Substitutions in a nanobody designed against an SprT-like protein

The target was an SprT-like domain-containing protein from an unclassified Caudoviricetes virus, possibly a single domain of it: MKNRNVISVVGGVKHERHIAEKCVAHMIDKLMPRMKTLDIEVEIKNIPGSAIGYCDMQDTNREFTLEIQKGLTLKELVTTVVHEMIHVKQYARKEMDVEGKTWKRCFVVEGTGYYDLPWEKEAYRLQDKYAQSVWDADIL

The starting nanobody was: QVQLVESGGGLVQVGGSLRLSCVVSGSDFEKVAIGWYRQAPGKRREMVADISSDGSTDYAGSVKGRFTISRDNAKKTSYLQMNNVKPEDTGVYYCRLDDERRYWGQGTQVTVSS

Predicted structure:
Amino acid sequence: MKNRNVISVVGGVKHERHIAEKCVAHMIDKLMPRMKTLDIEVEIKNIPGSAIGYCDMQDTNREFTLEIQKGLTLKELVTTVVHEMIHVKQYARKEMDVEGKTWKRCFVVEGTGYYDLPWEKEAYRLQDKYAQSVWDADIL
Amino acid sequence: QVQLVESGGGLVQVGGSLRLSCVVSGSDFEKVAIGWYRQAPGKRREMVADISSDGSTDYAGSVKGRFTISRDNAKKTSYLQMNNVKPEDTGVYYCRLDDERRYWGQGTQVTVSS
Repeated sequence: MKNRNVISVVGGVKHERHIAEKCVAHMIDKLMPRMKTLDIEVEIKNIPGSAIGYCDMQDTNREFTLEIQKGLTLKELVTTVVHEMIHVKQYARKEMDVEGKTWKRCFVVEGTGYYDLPWEKEAYRLQDKYAQSVWDADIL
Repeated sequence: QVQLVESGGGLVQVGGSLRLSCVVSGSDFEKVAIGWYRQAPGKRREMVADISSDGSTDYAGSVKGRFTISRDNAKKTSYLQMNNVKPEDTGVYYCRLDDERRYWGQGTQVTVSS
């Protein structure tokens, strides 16, 4: 049984990896301070789609891969990592399912647009607050 | 509803070849990126190859020169041609569609044997 969280960051350039690691650690402390079994890999890369970040749950709701677009500005990088870590919290607390059909045990209407999905609405609503908390902590 | 169905997996001898297919429905296929990922037991799912909507490709270093990703927009299908396969290529292969959301197929097993 794991008794400490694991954060690994690969790809991108050195300062991007440093910033991502610090942001992930900060967000664990803010959103999931009692969780000690998280395993989070951050891949900084050219993402082929239109989005600049993704959160993929692996085999369990304690194991995640975050994909973050390479070459973001500092502000974009912090905000994007914060956004994806809100999704980590949503999975880890079982607030949404991996198939994207339920939110807090209630079915979501099929065909709901991306920006109207409740997990995305929460993430967009909270990301600026938590990004500010990264800046206020002066940890970068 | 977006659906991805992989096929073409199976048993292949070391040094042999295999072609995987991923048929996509429920999306505007011409505008999306498609990726192939693989997962061995007990390991994280890893990128193998991806292809953007404009046809640009990227490969994992371990497969570069041996695997080729392609897409046929008319058939809404992505292909992964696997040549000169190695034991470390064994695993479940998933296709992934990247739009505003990310979608995964159910996977197809590839087993490389001597």

The site spanned target strands bearing K45, Y54, D56 and E67, a loop containing P48, and helical Y114. In the starting model, the binder's CDR1 and CDR2 met P48, while CDR3 reached Y54, D56, E67, Y114 and L117. Binder framework residues Y37, Q39, R44 and R45 added polar contacts. Numbering is sequential along each chain rather than by an antibody scheme, and all substitutions are in the binder. Every structure and every gain or loss described here was computed, not measured.

The first mutant was A33I/S53D/T57A. A33 in CDR1 rested against target P48, while S53 and T57 in CDR2 had no consistent partner. The combination was predicted to diminish binding. It yielded no reliable pose, so the responsible substitution could not be identified, although the branched isoleucine may have crowded P48.

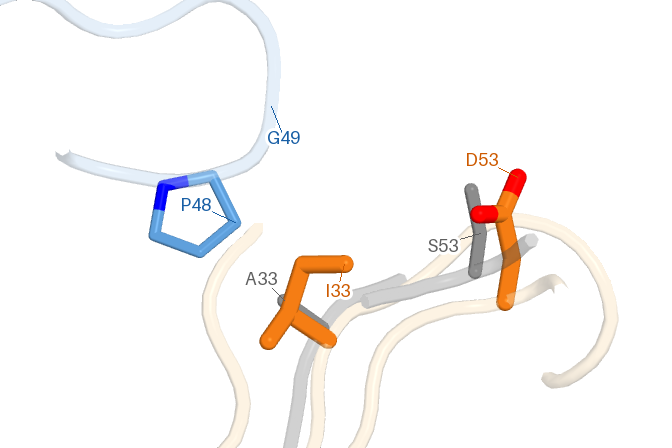
A33I and S53D near target P48 and G49, with old side chains gray, new ones orange and target residues blue. In every panel, a dashed line is a polar contact in that particular model; only those that persist from model to model count as bonds in the text.

R101F replaced a CDR3 arginine that lay against target L117. The calculation strongly disfavored it, and the mutant could not be placed with confidence. Phenylalanine might seem a natural partner for leucine, but its rigid ring may have fitted poorly where a flexible chain had been.

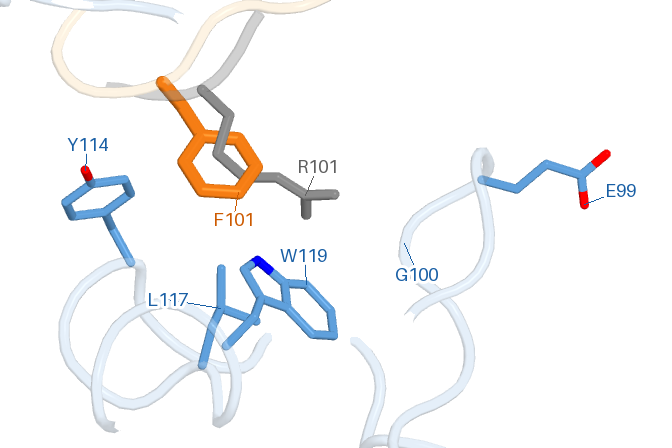
R101F with target Y114, L117 and W119.

A33G removed the methyl group that touched target P48. This was expected to enhance affinity, and the mutant became the current lead. G33 only grazed target P48 and G49, and binder R44 stopped packing against target E41. The contacts offered no clear explanation, though glycine may have eased the approach to the target loop.

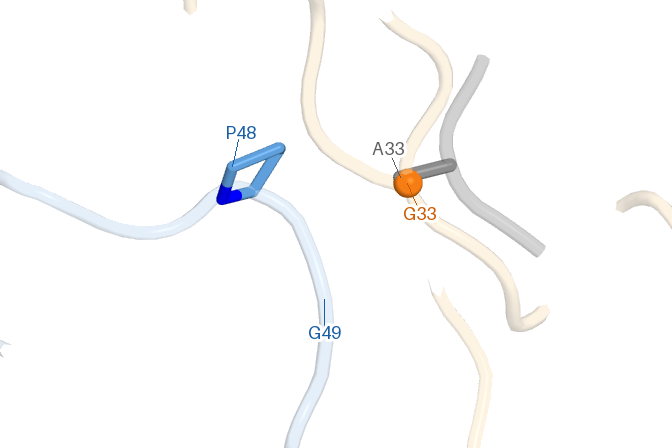
A33G beside target P48 and G49.

G33Q/D99E/R102I altered that glycine and two CDR3 residues. The backbone of D99 hydrogen-bonded to target Y54, while R102 lay against Y54 and D56 and formed salt bridges with D56 and E67. Marked destabilization of the complex was predicted. No dependable pose emerged; added bulk at position 33 and loss of the arginine's charge were both possible causes.

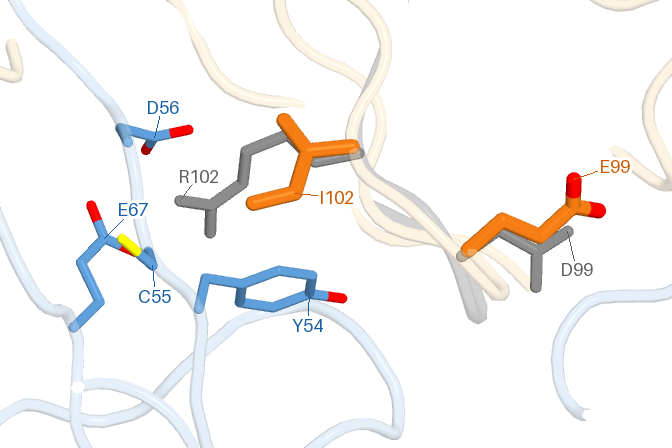
R102I and D99E, laid onto the earlier pose, with target Y54, D56 and E67.

In the current lead, R101 touched target Y114 as well as L117. The substitution R101P was predicted to diminish binding sharply. Its binding mode was unresolved. Proline restricts the backbone, and that restriction may have been incompatible with CDR3 as it then stood.

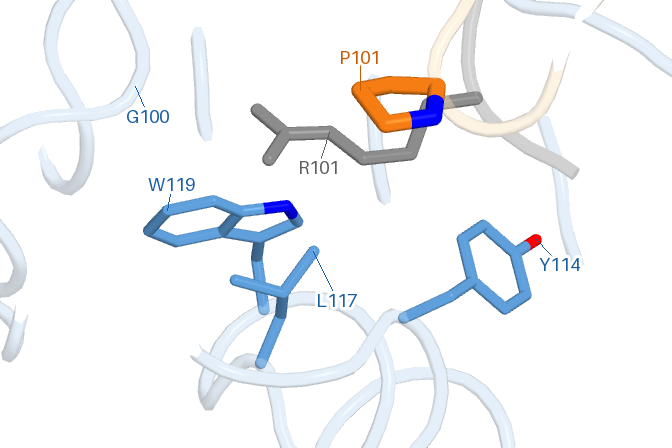
R101P near target Y114, L117 and W119.

I34A shortened a CDR1 residue that had only marginal contact with target P48. The calculation favored this mutant, which was carried forward. A34 remained just as peripheral, but binder Y37 gained a hydrogen bond to target K45. Binder R44 lost a hydrogen bond to the target D39 backbone, and R102 no longer packed on D56. Any benefit was probably indirect, since position 34 usually faces the nanobody core.

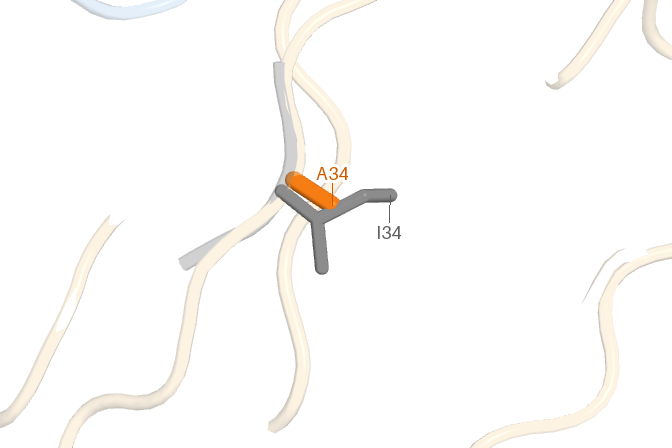
I34A, with no target residue close enough to be drawn.

D50E/R101T/R102Y changed the two CDR3 arginines and a CDR2 aspartate. D50 formed a salt bridge with target K45 and touched P48; R101 met Y114 and L117; R102 met Y54 and paired with D56 and E67. The mutant was expected to reduce affinity greatly. Without a credible pose the cause remained open, though removing two positive charges near an acidic surface may have contributed.

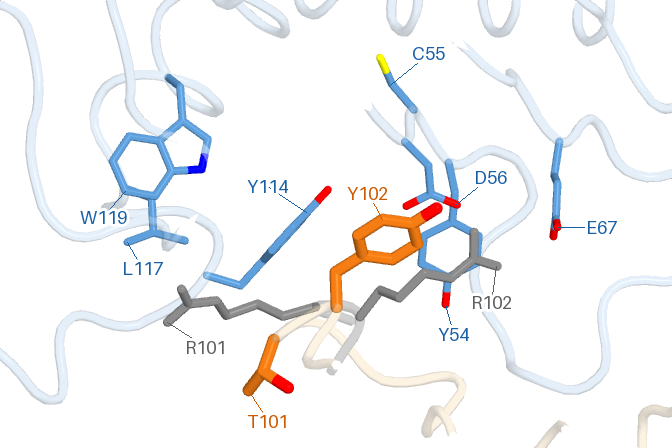
R102Y and R101T, laid onto the earlier pose, with target Y54, D56, E67 and Y114.

D50Y/S52W/R102H put rings in place of the same D50 and R102, and of S52, which also lay against target P48. It was predicted to destabilize the complex severely. No trustworthy arrangement was found. Two large aromatics may have overfilled the space by P48, and neither tyrosine nor a largely neutral histidine would preserve the original salt bridges.

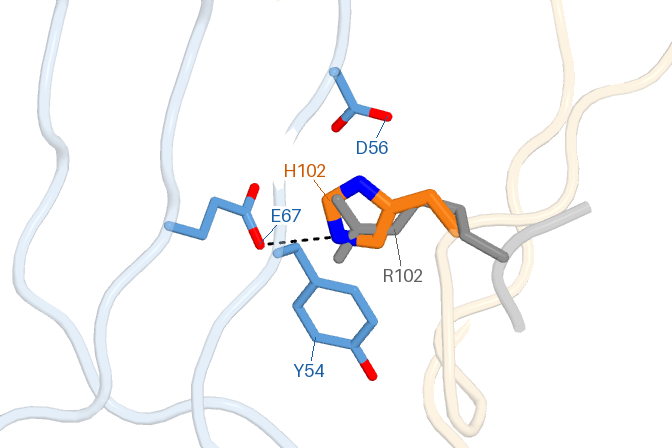
R102H with target Y54, D56 and E67.

G33D/D50E/S53D involved the residues around target P48, which G33 and S53 skimmed and D50 touched while pairing with K45. This mutant was heavily disfavored by the calculation. Its pose was uncertain, but larger acidic side chains plausibly suited the nonpolar proline poorly, as carboxylates are costly to shield from water.

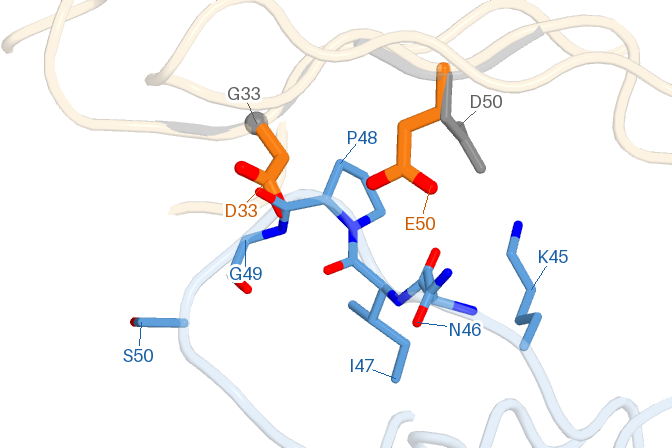
D50E and G33D, laid onto the earlier pose, near target K45, P48 and G49.

D50V/D98V/R102N neutralized D50, R102 and CDR3 residue D98, which contacted target P48 and Y54 and sat near the like-charged E67. Reduced affinity was expected. V50 kept contact with P48, V98 met P48, G49 and Y54, and N102 stayed against Y54. However, the salt bridges from positions 50 and 102 disappeared, as did the hydrogen bond from binder Y37 to target K45. These losses may have outweighed the relief of repulsion and a new salt bridge between binder R45 and target D56.

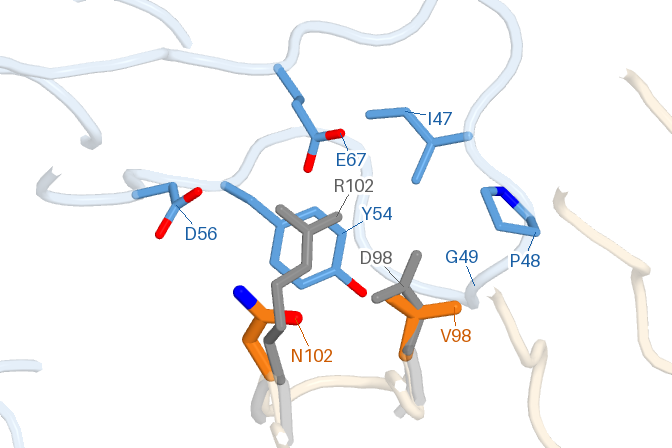
D98V and R102N with target P48, Y54, D56 and E67.

D98Y changed only the aspartate lying between target P48, Y54 and E67. It was predicted to boost binding and became the current lead. Y98 packed against target I47, P48 and Y54 and hydrogen-bonded to K45, while binder G33 gained a backbone-to-backbone hydrogen bond with P48. Binder R45 paired with target D56, and R102 exchanged its E67 salt bridge for a hydrogen bond to target Y91. Tyrosine probably suited this pocket by removing an unfavorable charge, covering nonpolar surface and offering a hydroxyl to the lysine.

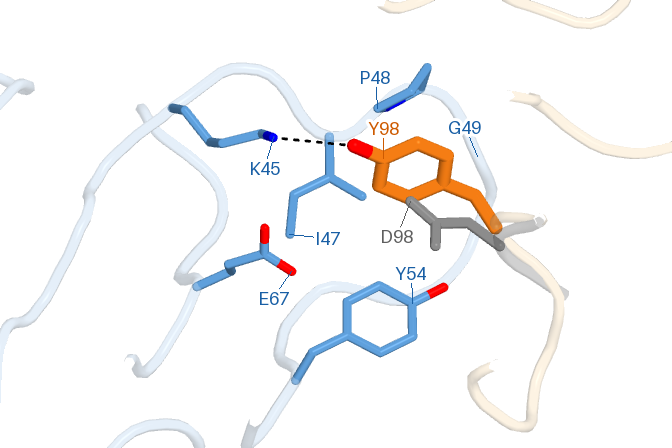
D98Y among target K45, I47, P48, Y54 and E67.

S52T/E100K/R101P followed. S52 touched target P48, E100 touched Y114, and R101 touched L117 and hydrogen-bonded to the backbone of target G100. Together the substitutions were predicted to stabilize the complex, and all were retained. T52 stayed on P48, K100 lay against target A51 and Y114 and hydrogen-bonded to Y115, and P101 packed on Y114. The Y37–K45 and R102–Y91 hydrogen bonds from binder to target were lost. Since R101P alone had fared badly, its acceptance probably depended on the altered surroundings, perhaps Y98 or K100.

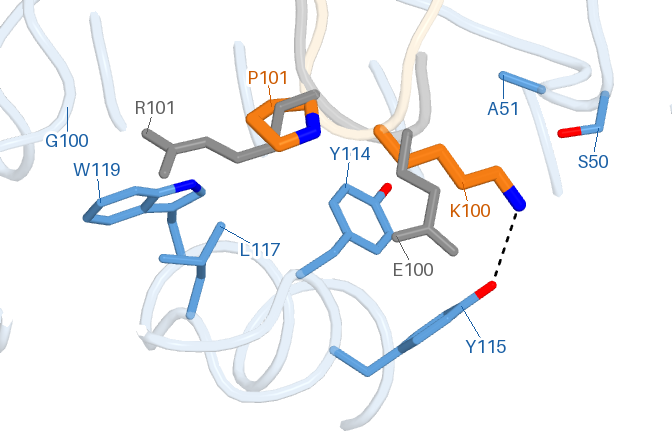
E100K and R101P with target A51, Y114, Y115 and L117.

D50F/R96K/K100G acted on D50, paired with target K45; R96, paired with E67; and K100, which contacted A51, Y114 and Y115. A steep fall in affinity was expected. The mutant had no well-defined pose. Phenylalanine could not form a salt bridge, lysine had less reach than arginine, and glycine offered no side chain, so any of them could have mattered.

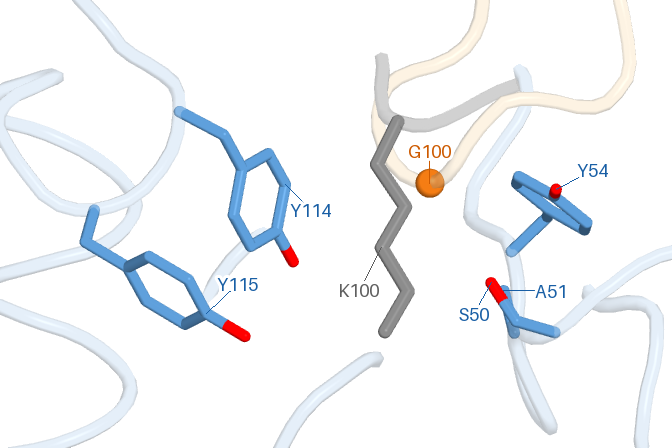
K100G near target A51, Y114 and Y115.

Y98D restored the original aspartate in place of the tyrosine that contacted target K45, I47, P48 and Y54. The reversion was predicted to diminish binding substantially. D98 still touched P48 and Y54 but lost K45 and I47, and the salt bridge from binder R45 to target D56 disappeared. Recovery of the binder's Y37–K45 and R102–E67 interactions evidently did not compensate, supporting a direct role for the tyrosine.

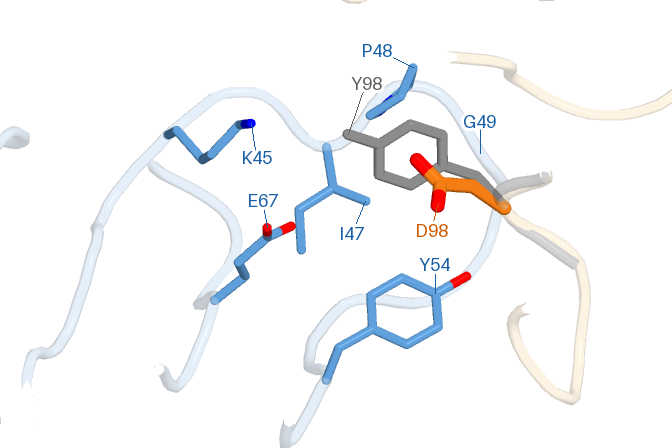
Y98D with target K45, I47, P48 and Y54.

In E30S/D54G/R102P, binder E30 and D54 had no persistent target contacts, whereas R102 touched target Y54, hydrogen-bonded to the C55 backbone and paired with D56. This mutant was favored by the calculation and became the current lead. S30 and G54 remained free of steady contacts, P102 kept only the packing on Y54, and binder R44 gained a salt bridge with target E41. Adjacent prolines may have stiffened CDR3 in a suitable shape, though the substitutions' separate effects were not resolved here.

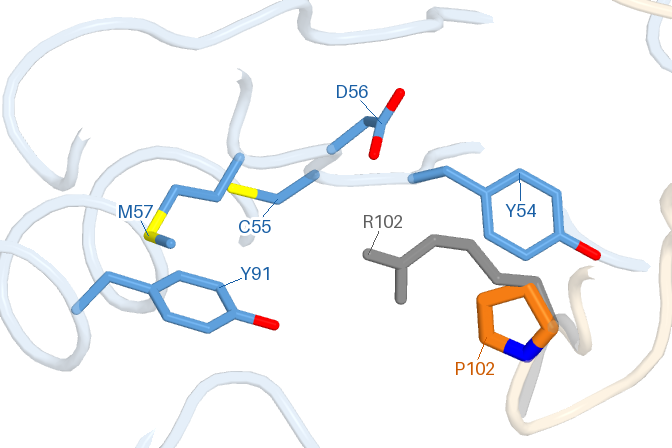
R102P beside target Y54, C55 and D56.

D50E/I51L/R96H made fairly conservative changes to the binder's partners for target K45 and E67, and to I51, which scarcely reached P48. It was predicted to destabilize the complex. E50 kept the K45 salt bridge and P48 contact, and L51 stayed marginal, but H96 had no steady partner. The hydrogen bonds from binder G33 to P48 and from Y98 to K45 also vanished. Histidine was probably too short and too weakly charged to hold E67, although it was not tested alone.

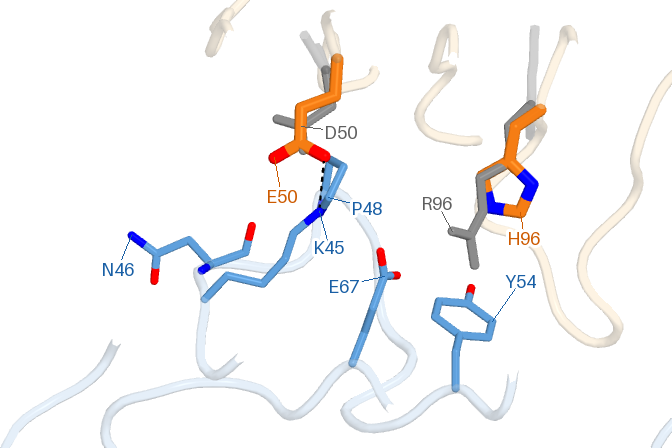
D50E and R96H with target K45, P48 and E67.

P102R returned arginine to the position where proline rested on target Y54. This was expected to reduce affinity, so proline was kept. R102 touched Y54 and paired with D56, but binder R45 lost its own salt bridge to D56. That trade, along with a more flexible loop, may explain why arginine was less suitable in this background.

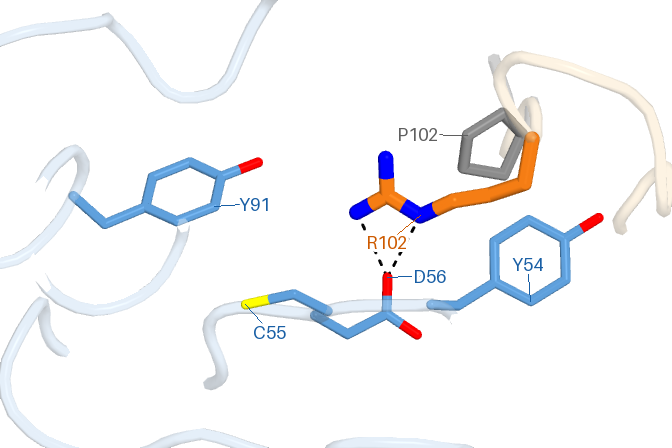
P102R near target Y54, C55 and D56.

The best design overall was therefore E30S/A33G/I34A/S52T/D54G/D98Y/E100K/R101P/R102P. It had a confidently modelled interface and was predicted to bind far better than the starting nanobody: QVQLVESGGGLVQVGGSLRLSCVVSGSDFSKVGAGWYRQAPGKRREMVADITSGGSTDYAGSVKGRFTISRDNAKKTSYLQMNNVKPEDTGVYYCRLYDKPPYWGQGTQVTVSS

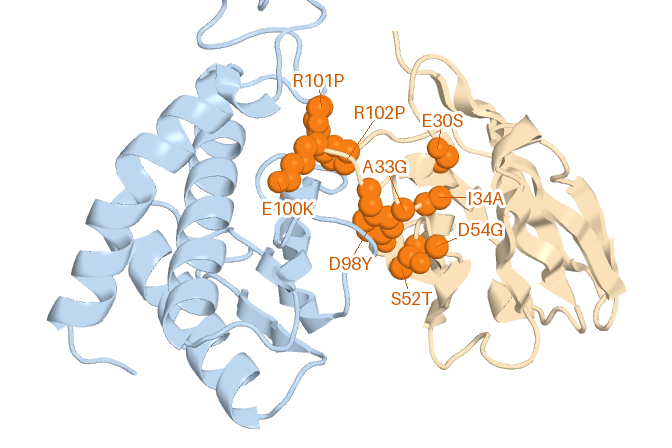
The final complex, with the target pale blue, the binder pale orange and side chains that differ from the start as orange spheres.

For this target, the predictions most clearly favored tyrosine at binder position 98, covering target I47, P48 and Y54 and bonding to K45. They also favored glycine at 33, whose backbone could meet P48, and alanine at 34. In the best model, binder D50 and R96 complemented target K45 and E67, though neither was varied alone. Framework Y37, Q39, R44 and R45 supplied polar partners for target E67, D59, D39, E41 and D56. Proline was preferred to arginine at 102 against target Y54, while K100 and P101, favored as part of a combination, engaged the helix at Y114 and Y115.

The predictions argued against aspartate at 98, against phenylalanine at 101, and against proline at 101 in the original CDR3. They also disfavored every combination that enlarged position 33, replaced D50 or R96, or stripped the side chain from position 100. Overall, they favored a compact surface around target P48, one well-placed aromatic beside it, and complementary charges along the neighboring strands.